The starting design is a 118-residue nanobody against a Planctomycetia protein containing a glutamate synthase alpha subunit C-terminal domain.

Target: MTEPEPPPPIAVPELRDYHQINAEIVRRLNRGETHVRLEGVERQRLLVAGLTGPWEATVELVGDAGPELAAGMDAPGIVVVCRGSSADGAGSGLKAGSLLLHGPTGTAVGYAQAGGLIVALGPVGPRAGLRMSGGELVLSTSAGPLAGEGQTGGRLYLPTTDVGPHAGWNARGGVRSTVDAALRARLRFS

Starting binder: EVQLVESGGGVVQPGRSLRLSCAASGFTISDYPMHWVRQAPGKGLEWIGNINKDGSTLYNPSLKSLVTISRDDSTNTLYLQMNSLRAEDTAIYYCARVAQGKTIDVYWGKGTLVTVSS

This is the structural model for those sequences.
Amino acid sequence: MTEPEPPPPIAVPELRDYHQINAEIVRRLNRGETHVRLEGVERQRLLVAGLTGPWEATVELVGDAGPELAAGMDAPGIVVVCRGSSADGAGSGLKAGSLLLHGPTGTAVGYAQAGGLIVALGPVGPRAGLRMSGGELVLSTSAGPLAGEGQTGGRLYLPTTDVGPHAGWNARGGVRSTVDAALRARLRFS
Amino acid sequence: EVQLVESGGGVVQPGRSLRLSCAASGFTISDYPMHWVRQAPGKGLEWIGNINKDGSTLYNPSLKSLVTISRDDSTNTLYLQMNSLRAEDTAIYYCARVAQGKTIDVYWGKGTLVTVSS
């Protein structure tokens, strides 16, 4: 038996703006594609923002994402994977679904996160999880200052020995714990 | 069984270069993004960089120009080249494989110690 050929990637620079890019993602998901690959990502803002629906698929970005990647996503079966760096506000307002950030990310990753899962493997900027109210945010290697600032709910997983200054400033709820717990639940350590 | 075994650590003089290896077994190294991370004594984990499935690399800006990540698919081995080593580069160095399916799984090696000392 032969494997079916994968669908061609979305060539991001050939599309005018994030509205067109996000609409193409939705069209492909609605056609039943389980792996939507964006190539040529060059810091466009709001990619995958607001994606809502019952799909089960991976949306993979090759390149560097701009601000507010996957902001407000409410798609529990979607995993968004950013292979490069991302800018401020990745996963802002995430309600459901998962966001995997392979490279460095900017300020306020997971700002106002209300659900879902964000995993940051590279360095994060200040204010990770600012005003987080739900979901899980995993800061795997290092946290910038003010991680968990204003947190009211959800679970923020911090690196075991480098939590950054002022973690949890003005927090009123939620759980902040170490990455070792996250590694046992979400990430494995051999 | 997935295994990652780092090697090439040891005592090295400041200003010298060192190449670390991460031998992978139980999977094909080019099928997954691979990362290098280090932990200095008493410090947290510091991300060094990664190499994606297509061979493209991304580095911690603070270490850019000092490190190079590569892999050899024929030997299923990941490499970290480090140049102009300084005392602050003393750390345990880990490689990691990232797998993504219904969950996000990161597999870490056991690490290799690099000591930069005169």

All structures and binding changes here come from computation, and none has been measured. Numbering is sequential along each chain rather than by an antibody scheme.

The binder's framework lays Val37, Leu45 and Trp47 against target Thr141. CDR1 meets target His102, CDR2 lies by target Arg83, and CDR3 covers target Val79, Val81, Leu100 and Val119, then runs alongside target Arg188. Each variant is made from, and compared with, the best design so far, called the parent sequence.

## His35 to Ser

Binder His35 hydrogen-bonds to target His102 and rests against both it and Leu121. Imagine changing only His35 to Ser. How would predicted affinity compare?

Prediction: Lower than that of the parent sequence. No reliable bound structure emerges, but serine is probably too short to replace the ring's contacts.

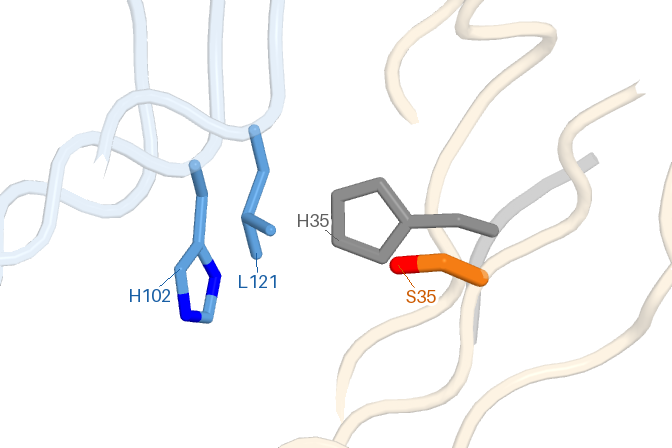
His35 to Ser beside target His102 and Leu121, with the old side chain gray, the new one orange and target residues blue. Here and below, any dashes link polar atoms that lie close in one sampled model; the description keeps to bonds found in a majority of the models.

## Val106 to Tyr

Binder Val106 touches target Leu187 and shares a backbone hydrogen bond with target Arg188. What does Val106 to Tyr do to the modelled interaction?

Prediction: It loosens it greatly. The variant cannot be placed with confidence; the aromatic ring may be too bulky to let the backbones pair.

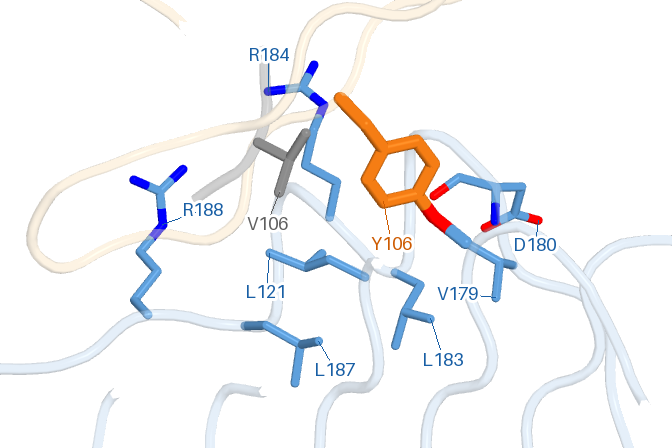
Val106 to Tyr, with target Leu183, Leu187 and Arg188.

## Pro33 to Ala and Lys53 to Asp

Binder Pro33 rests on target His102, and binder Lys53 lies near the similarly positive target Arg83. True or false: Pro33 to Ala with Lys53 to Asp would favor predicted binding?

Prediction: True, by a wide margin, and both edits are carried forward. Ala33 only grazes target Arg83 and His102. Binder Val98 gains contact with target Leu100, while binder Gln100 loses a hydrogen bond to target Thr58. Relief of repulsion with Arg83 may help, although Asp53 now sits near another negative charge, target Glu60. Neither edit can be credited alone.

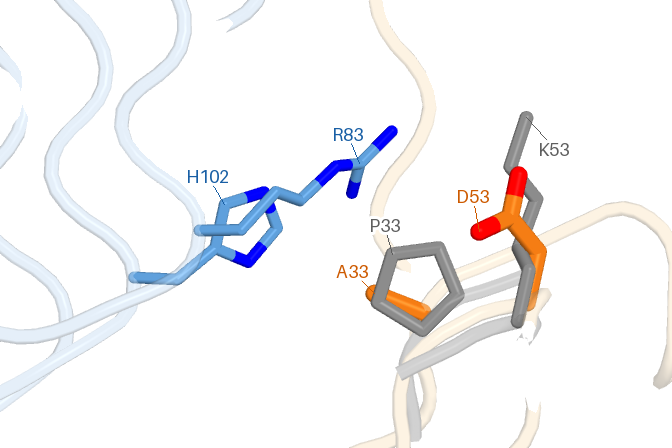
Pro33 to Ala and Lys53 to Asp, with target Arg83 and His102.

## Ile104 to Met

Binder Ile104 sits against target Val79, Leu100 and Val119, with a backbone hydrogen bond to target Phe189. Is the design expected to bind worse after Ile104 to Met?

Prediction: Yes, far worse. Its placement is uncertain, but flexible methionine may fit this hydrophobic patch less snugly than branched isoleucine.

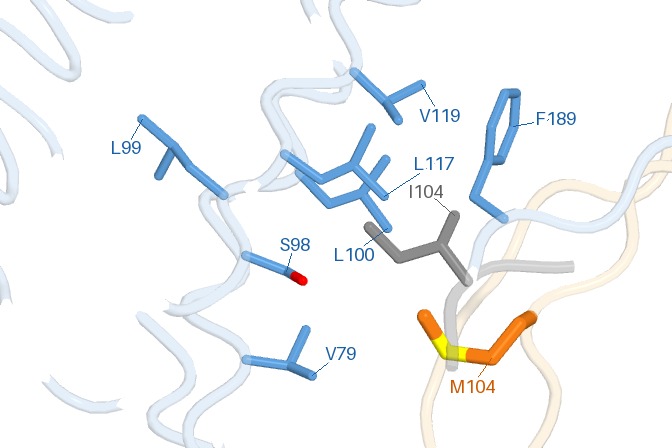
Ile104 to Met overlaid on the parent's pose, with target Val79, Leu100, Val119 and Phe189.

## Gly101 to Gln and Asp105 to Trp

Binder Gly101 skims target Thr58 and Val79, while binder Asp105 forms a salt bridge with target Arg188. Is the variant with Gly101 to Gln and Asp105 to Trp modelled as stronger or weaker?

Prediction: Much weaker. Gln101 just brushes Thr58, Trp105 lies against target Leu187 and Arg188, and binder Ile104 adds target Ser98 and Leu117. The extra packing may not repay the lost salt bridge, or the loop may need glycine's flexibility.

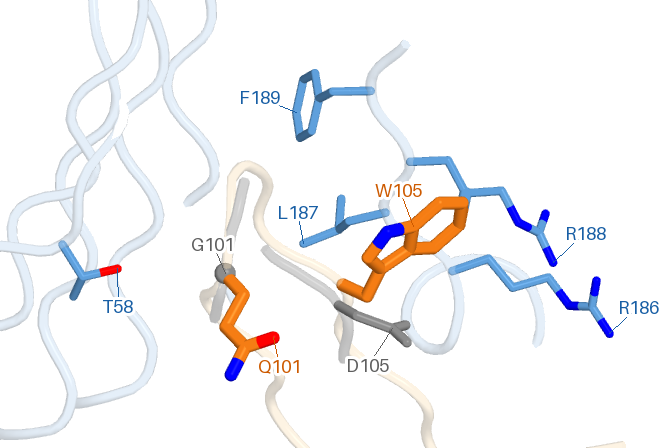
Gly101 to Gln and Asp105 to Trp, with target Thr58, Leu187 and Arg188.

## Val98 to Ile

Binder Val98 nestles among target Leu100, His102 and Leu121. Would dropping Val98 to Ile from the panel mean missing a better predicted binder?

Prediction: No, binding declines sharply. There is no dependable structure to inspect, though the site plausibly lacks room for even one more carbon.

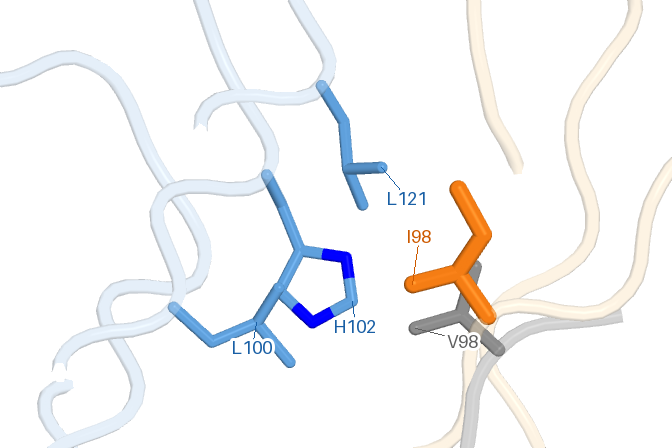
Val98 to Ile overlaid on the parent's pose, with target Leu100, His102 and Leu121.

## Asn52 to Asp and Ile104 to Leu

Binder Asn52 touches target Arg83, and binder Ile104 occupies the patch around target Leu100. With Asn52 to Asp and Ile104 to Leu, how would computed affinity compare?

Prediction: Far lower, with no trustworthy pose. Aspartate could in principle pair with Arg83, and leucine keeps the hydrophobicity but moves the branch. Either altered shape or a poorly placed charge could be responsible.

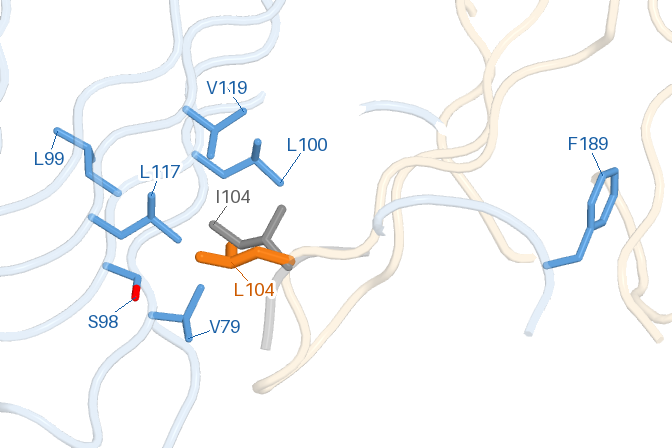
Ile104 to Leu, with target Val79, Leu100, Leu117 and Val119.

## Asn52 to Phe

Binder Asn52 still contacts only target Arg83. What does Asn52 to Phe do to the modelled interaction?

Prediction: It tightens it, and Phe52 joins the parent sequence. The ring lies against target Arg83 and His102. Arg83 also gains a salt bridge from binder Asp54 and a hydrogen bond from binder Ser56, while binder Trp47 loses target Gly103. The flat ring probably supports the arginine where these polar partners can reach it.

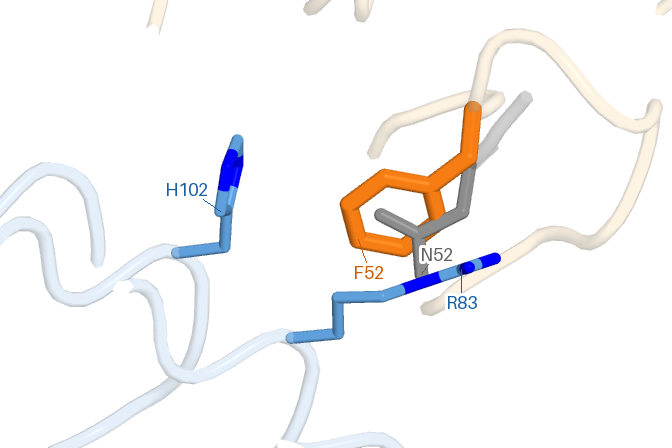
Asn52 to Phe, with target Arg83 and His102.

## Val98 to Asn and Ile104 to Ser

Binder Val98 touches target Leu100, His102 and Leu121; binder Ile104 touches target Val79, Leu100, Leu117 and Val119. True or false: Val98 to Asn with Ile104 to Ser would favor predicted binding?

Prediction: False; it would strongly disfavor binding. No convincing complex results. Both edits offer polar groups to a largely nonpolar surface, which likely cannot replace the water they must shed.

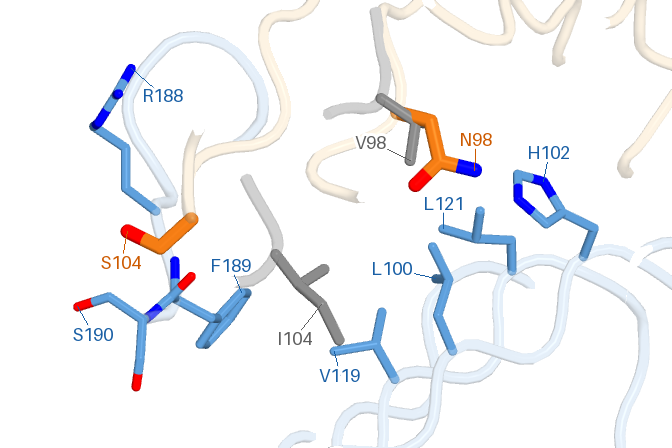
Val98 to Asn and Ile104 to Ser overlaid on the parent's pose, with target Leu100, His102, Val119 and Leu121.

## Gln100 to Val and Tyr107 to Thr

Binder Gln100 now contacts target Val81 and Leu100 and hydrogen-bonds to target His102, while binder Tyr107 touches target Ala185. Is the design expected to bind worse after Gln100 to Val and Tyr107 to Thr?

Prediction: No, it binds better, and both edits are kept. Binder Val100 settles against target Val79 and Val81, and Thr107 hardly reaches target Arg186. Matching nonpolar surfaces may outweigh the lost hydrogen bond, but the two edits' contributions cannot be separated.

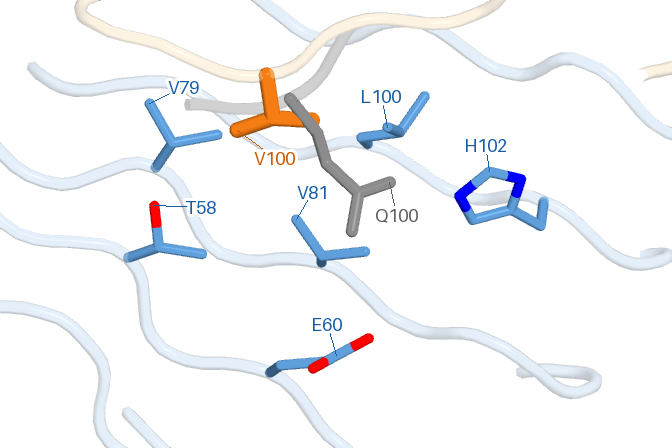
Gln100 to Val, with target Val79, Val81, Leu100 and His102.

## Ile104 to His

Binder Ile104 now meets target Val79, Ser98, Leu100, Leu117 and Val119. Is the Ile104 to His variant modelled as stronger or weaker than the parent sequence?

Prediction: Much weaker. Its bound arrangement is unresolved, but a flat, polar ring seems a poor match for these mostly aliphatic neighbors.

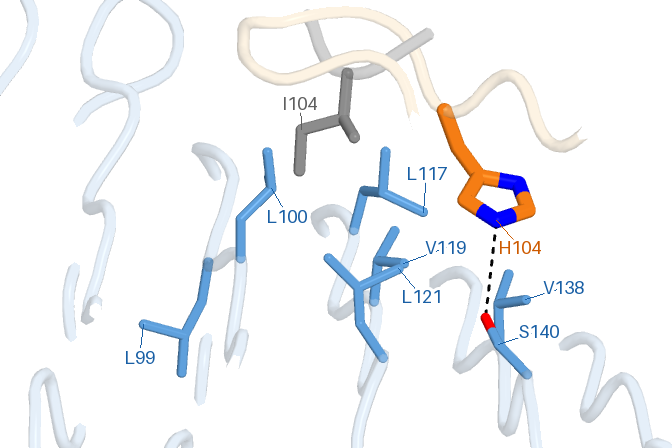
Ile104 to His, with target Leu100, Leu117, Val119 and Leu121.

## Ile104 to Ser

Binder Ile104 covers that same hydrophobic patch. Would leaving out the lone edit Ile104 to Ser mean overlooking a better predicted binder?

Prediction: No, binding falls steeply, even with binder Val98 intact. No firm pose is found; small, polar serine presumably leaves the patch unfilled.

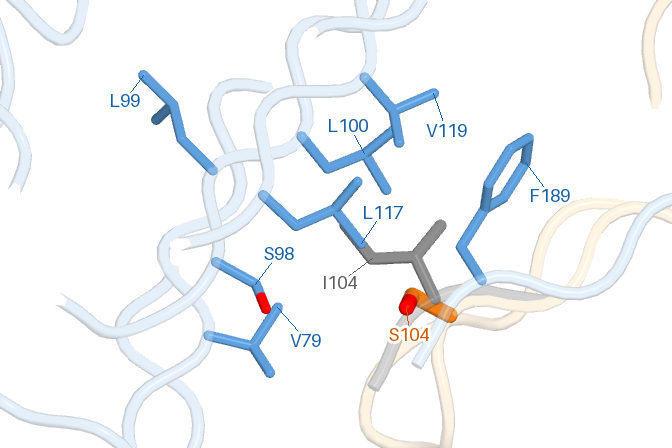
Ile104 to Ser overlaid on the parent's pose, with target Val79, Leu100, Leu117 and Val119.

## Phe52 to Trp and Leu58 to Ile

Binder Phe52 lies on target Arg83 and His102, and binder Leu58 on target Gly84. Imagine Phe52 to Trp together with Leu58 to Ile. How would predicted affinity compare?

Prediction: Far lower. Trp52 keeps both partners, while Ile58 makes only glancing contact with Arg83 and Gly84. Looser packing at 58 or strain from the larger ring may contribute, but the contacts hardly explain so large a drop.

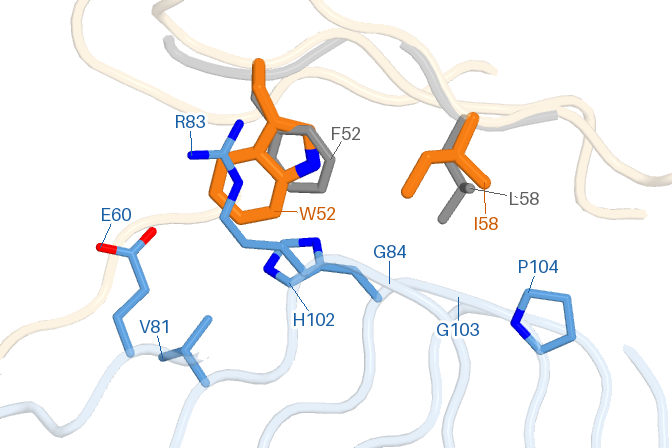
Phe52 to Trp and Leu58 to Ile, with target Arg83, Gly84 and His102.

## Phe52 to Asp and Leu58 to Tyr

Binder Phe52 again starts against target Arg83 and His102, and binder Leu58 against target Gly84. What do Phe52 to Asp and Leu58 to Tyr do to the computed interaction?

Prediction: They loosen it greatly. Asp52 forms a salt bridge with Arg83 but no longer reaches His102, Tyr58 contacts Arg83 and Gly84, and binder Asp105 gains a salt bridge with target Arg186. The new charge pairs may be worth less than phenylalanine's packing, though tyrosine could carry its own cost.

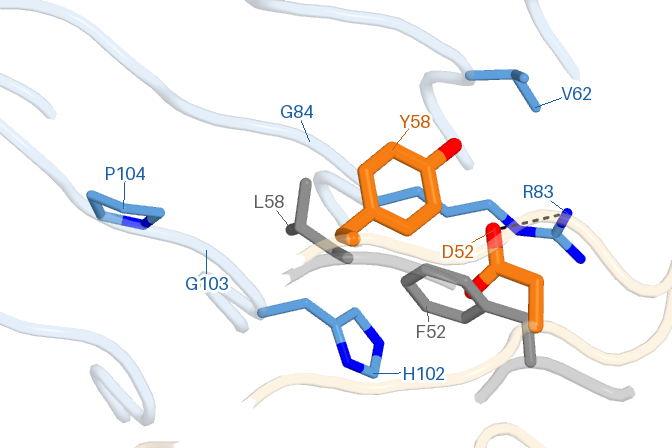
Phe52 to Asp and Leu58 to Tyr, with target Arg83, Gly84 and His102.

## Ile104 to Met in the current parent sequence

Binder Ile104 still spans target Val79, Ser98, Leu100, Leu117 and Val119. True or false: with binder Phe52, Val100 and Thr107 present, Ile104 to Met would favor predicted binding?

Prediction: False; it again strongly disfavors binding. Met104 keeps Leu100 and Val119 and makes a backbone hydrogen bond to target Phe189, but loses the rest of the patch. Binder Val98 also loses target Leu100, suggesting that the mismatch in shape disturbs nearby packing.

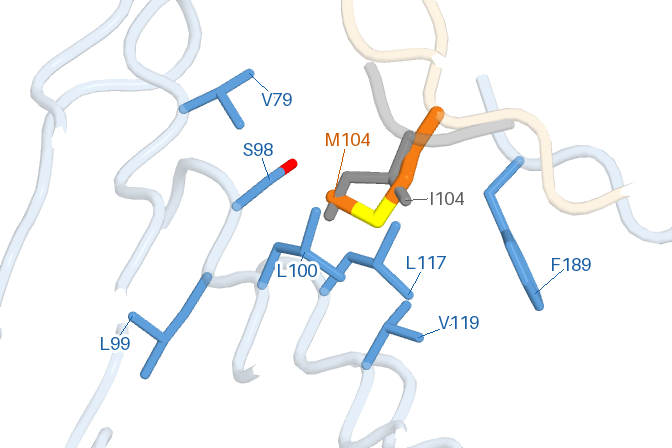
Ile104 to Met, with target Val79, Leu100, Val119 and Phe189.

## What the predictions favor

The best design carries Pro33 to Ala, Asn52 to Phe, Lys53 to Asp, Gln100 to Val and Tyr107 to Thr. Its interface is confidently modelled, and it is predicted to bind far better than the starting design.

Final binder: EVQLVESGGGVVQPGRSLRLSCAASGFTISDYAMHWVRQAPGKGLEWIGNIFDDGSTLYNPSLKSLVTISRDDSTNTLYLQMNSLRAEDTAIYYCARVAVGKTIDVTWGKGTLVTVSS

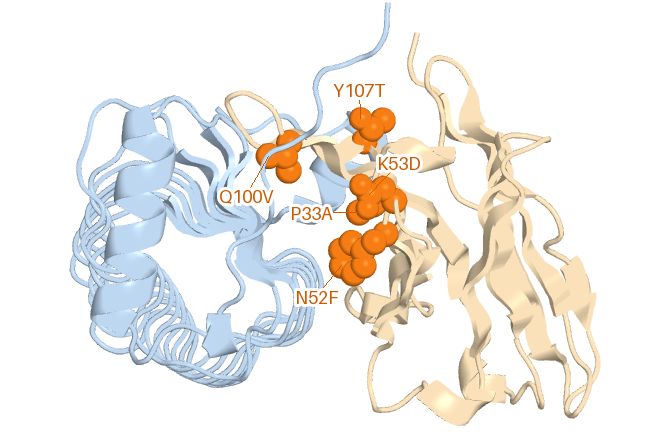
The whole final complex, with the target pale blue, the binder pale orange and side chains that differ from the start as orange spheres.

The predictions favor closely fitted, branched hydrophobic side chains in CDR3: binder Ile104 and Val98 around target Leu100, and, as part of a paired edit, binder Val100 against target Val79 and Val81. Around target Arg83 and His102, they favor binder Phe52 and His35, supported by Asp54 and Ser56, and possibly no positive charge at binder position 53. The preferred design also keeps binder Asp105 paired with target Arg188, binder Leu58 on target Gly84, and the framework against target Thr141.

On the binder, the predictions disfavor polar residues or methionine at 104, extra bulk at 98 or 106, and serine at 35. Paired edits also caution against replacing Phe52 and Leu58, or Gly101 and Asp105. Overall, exact shape appears to matter more than larger side chains or additional salt bridges.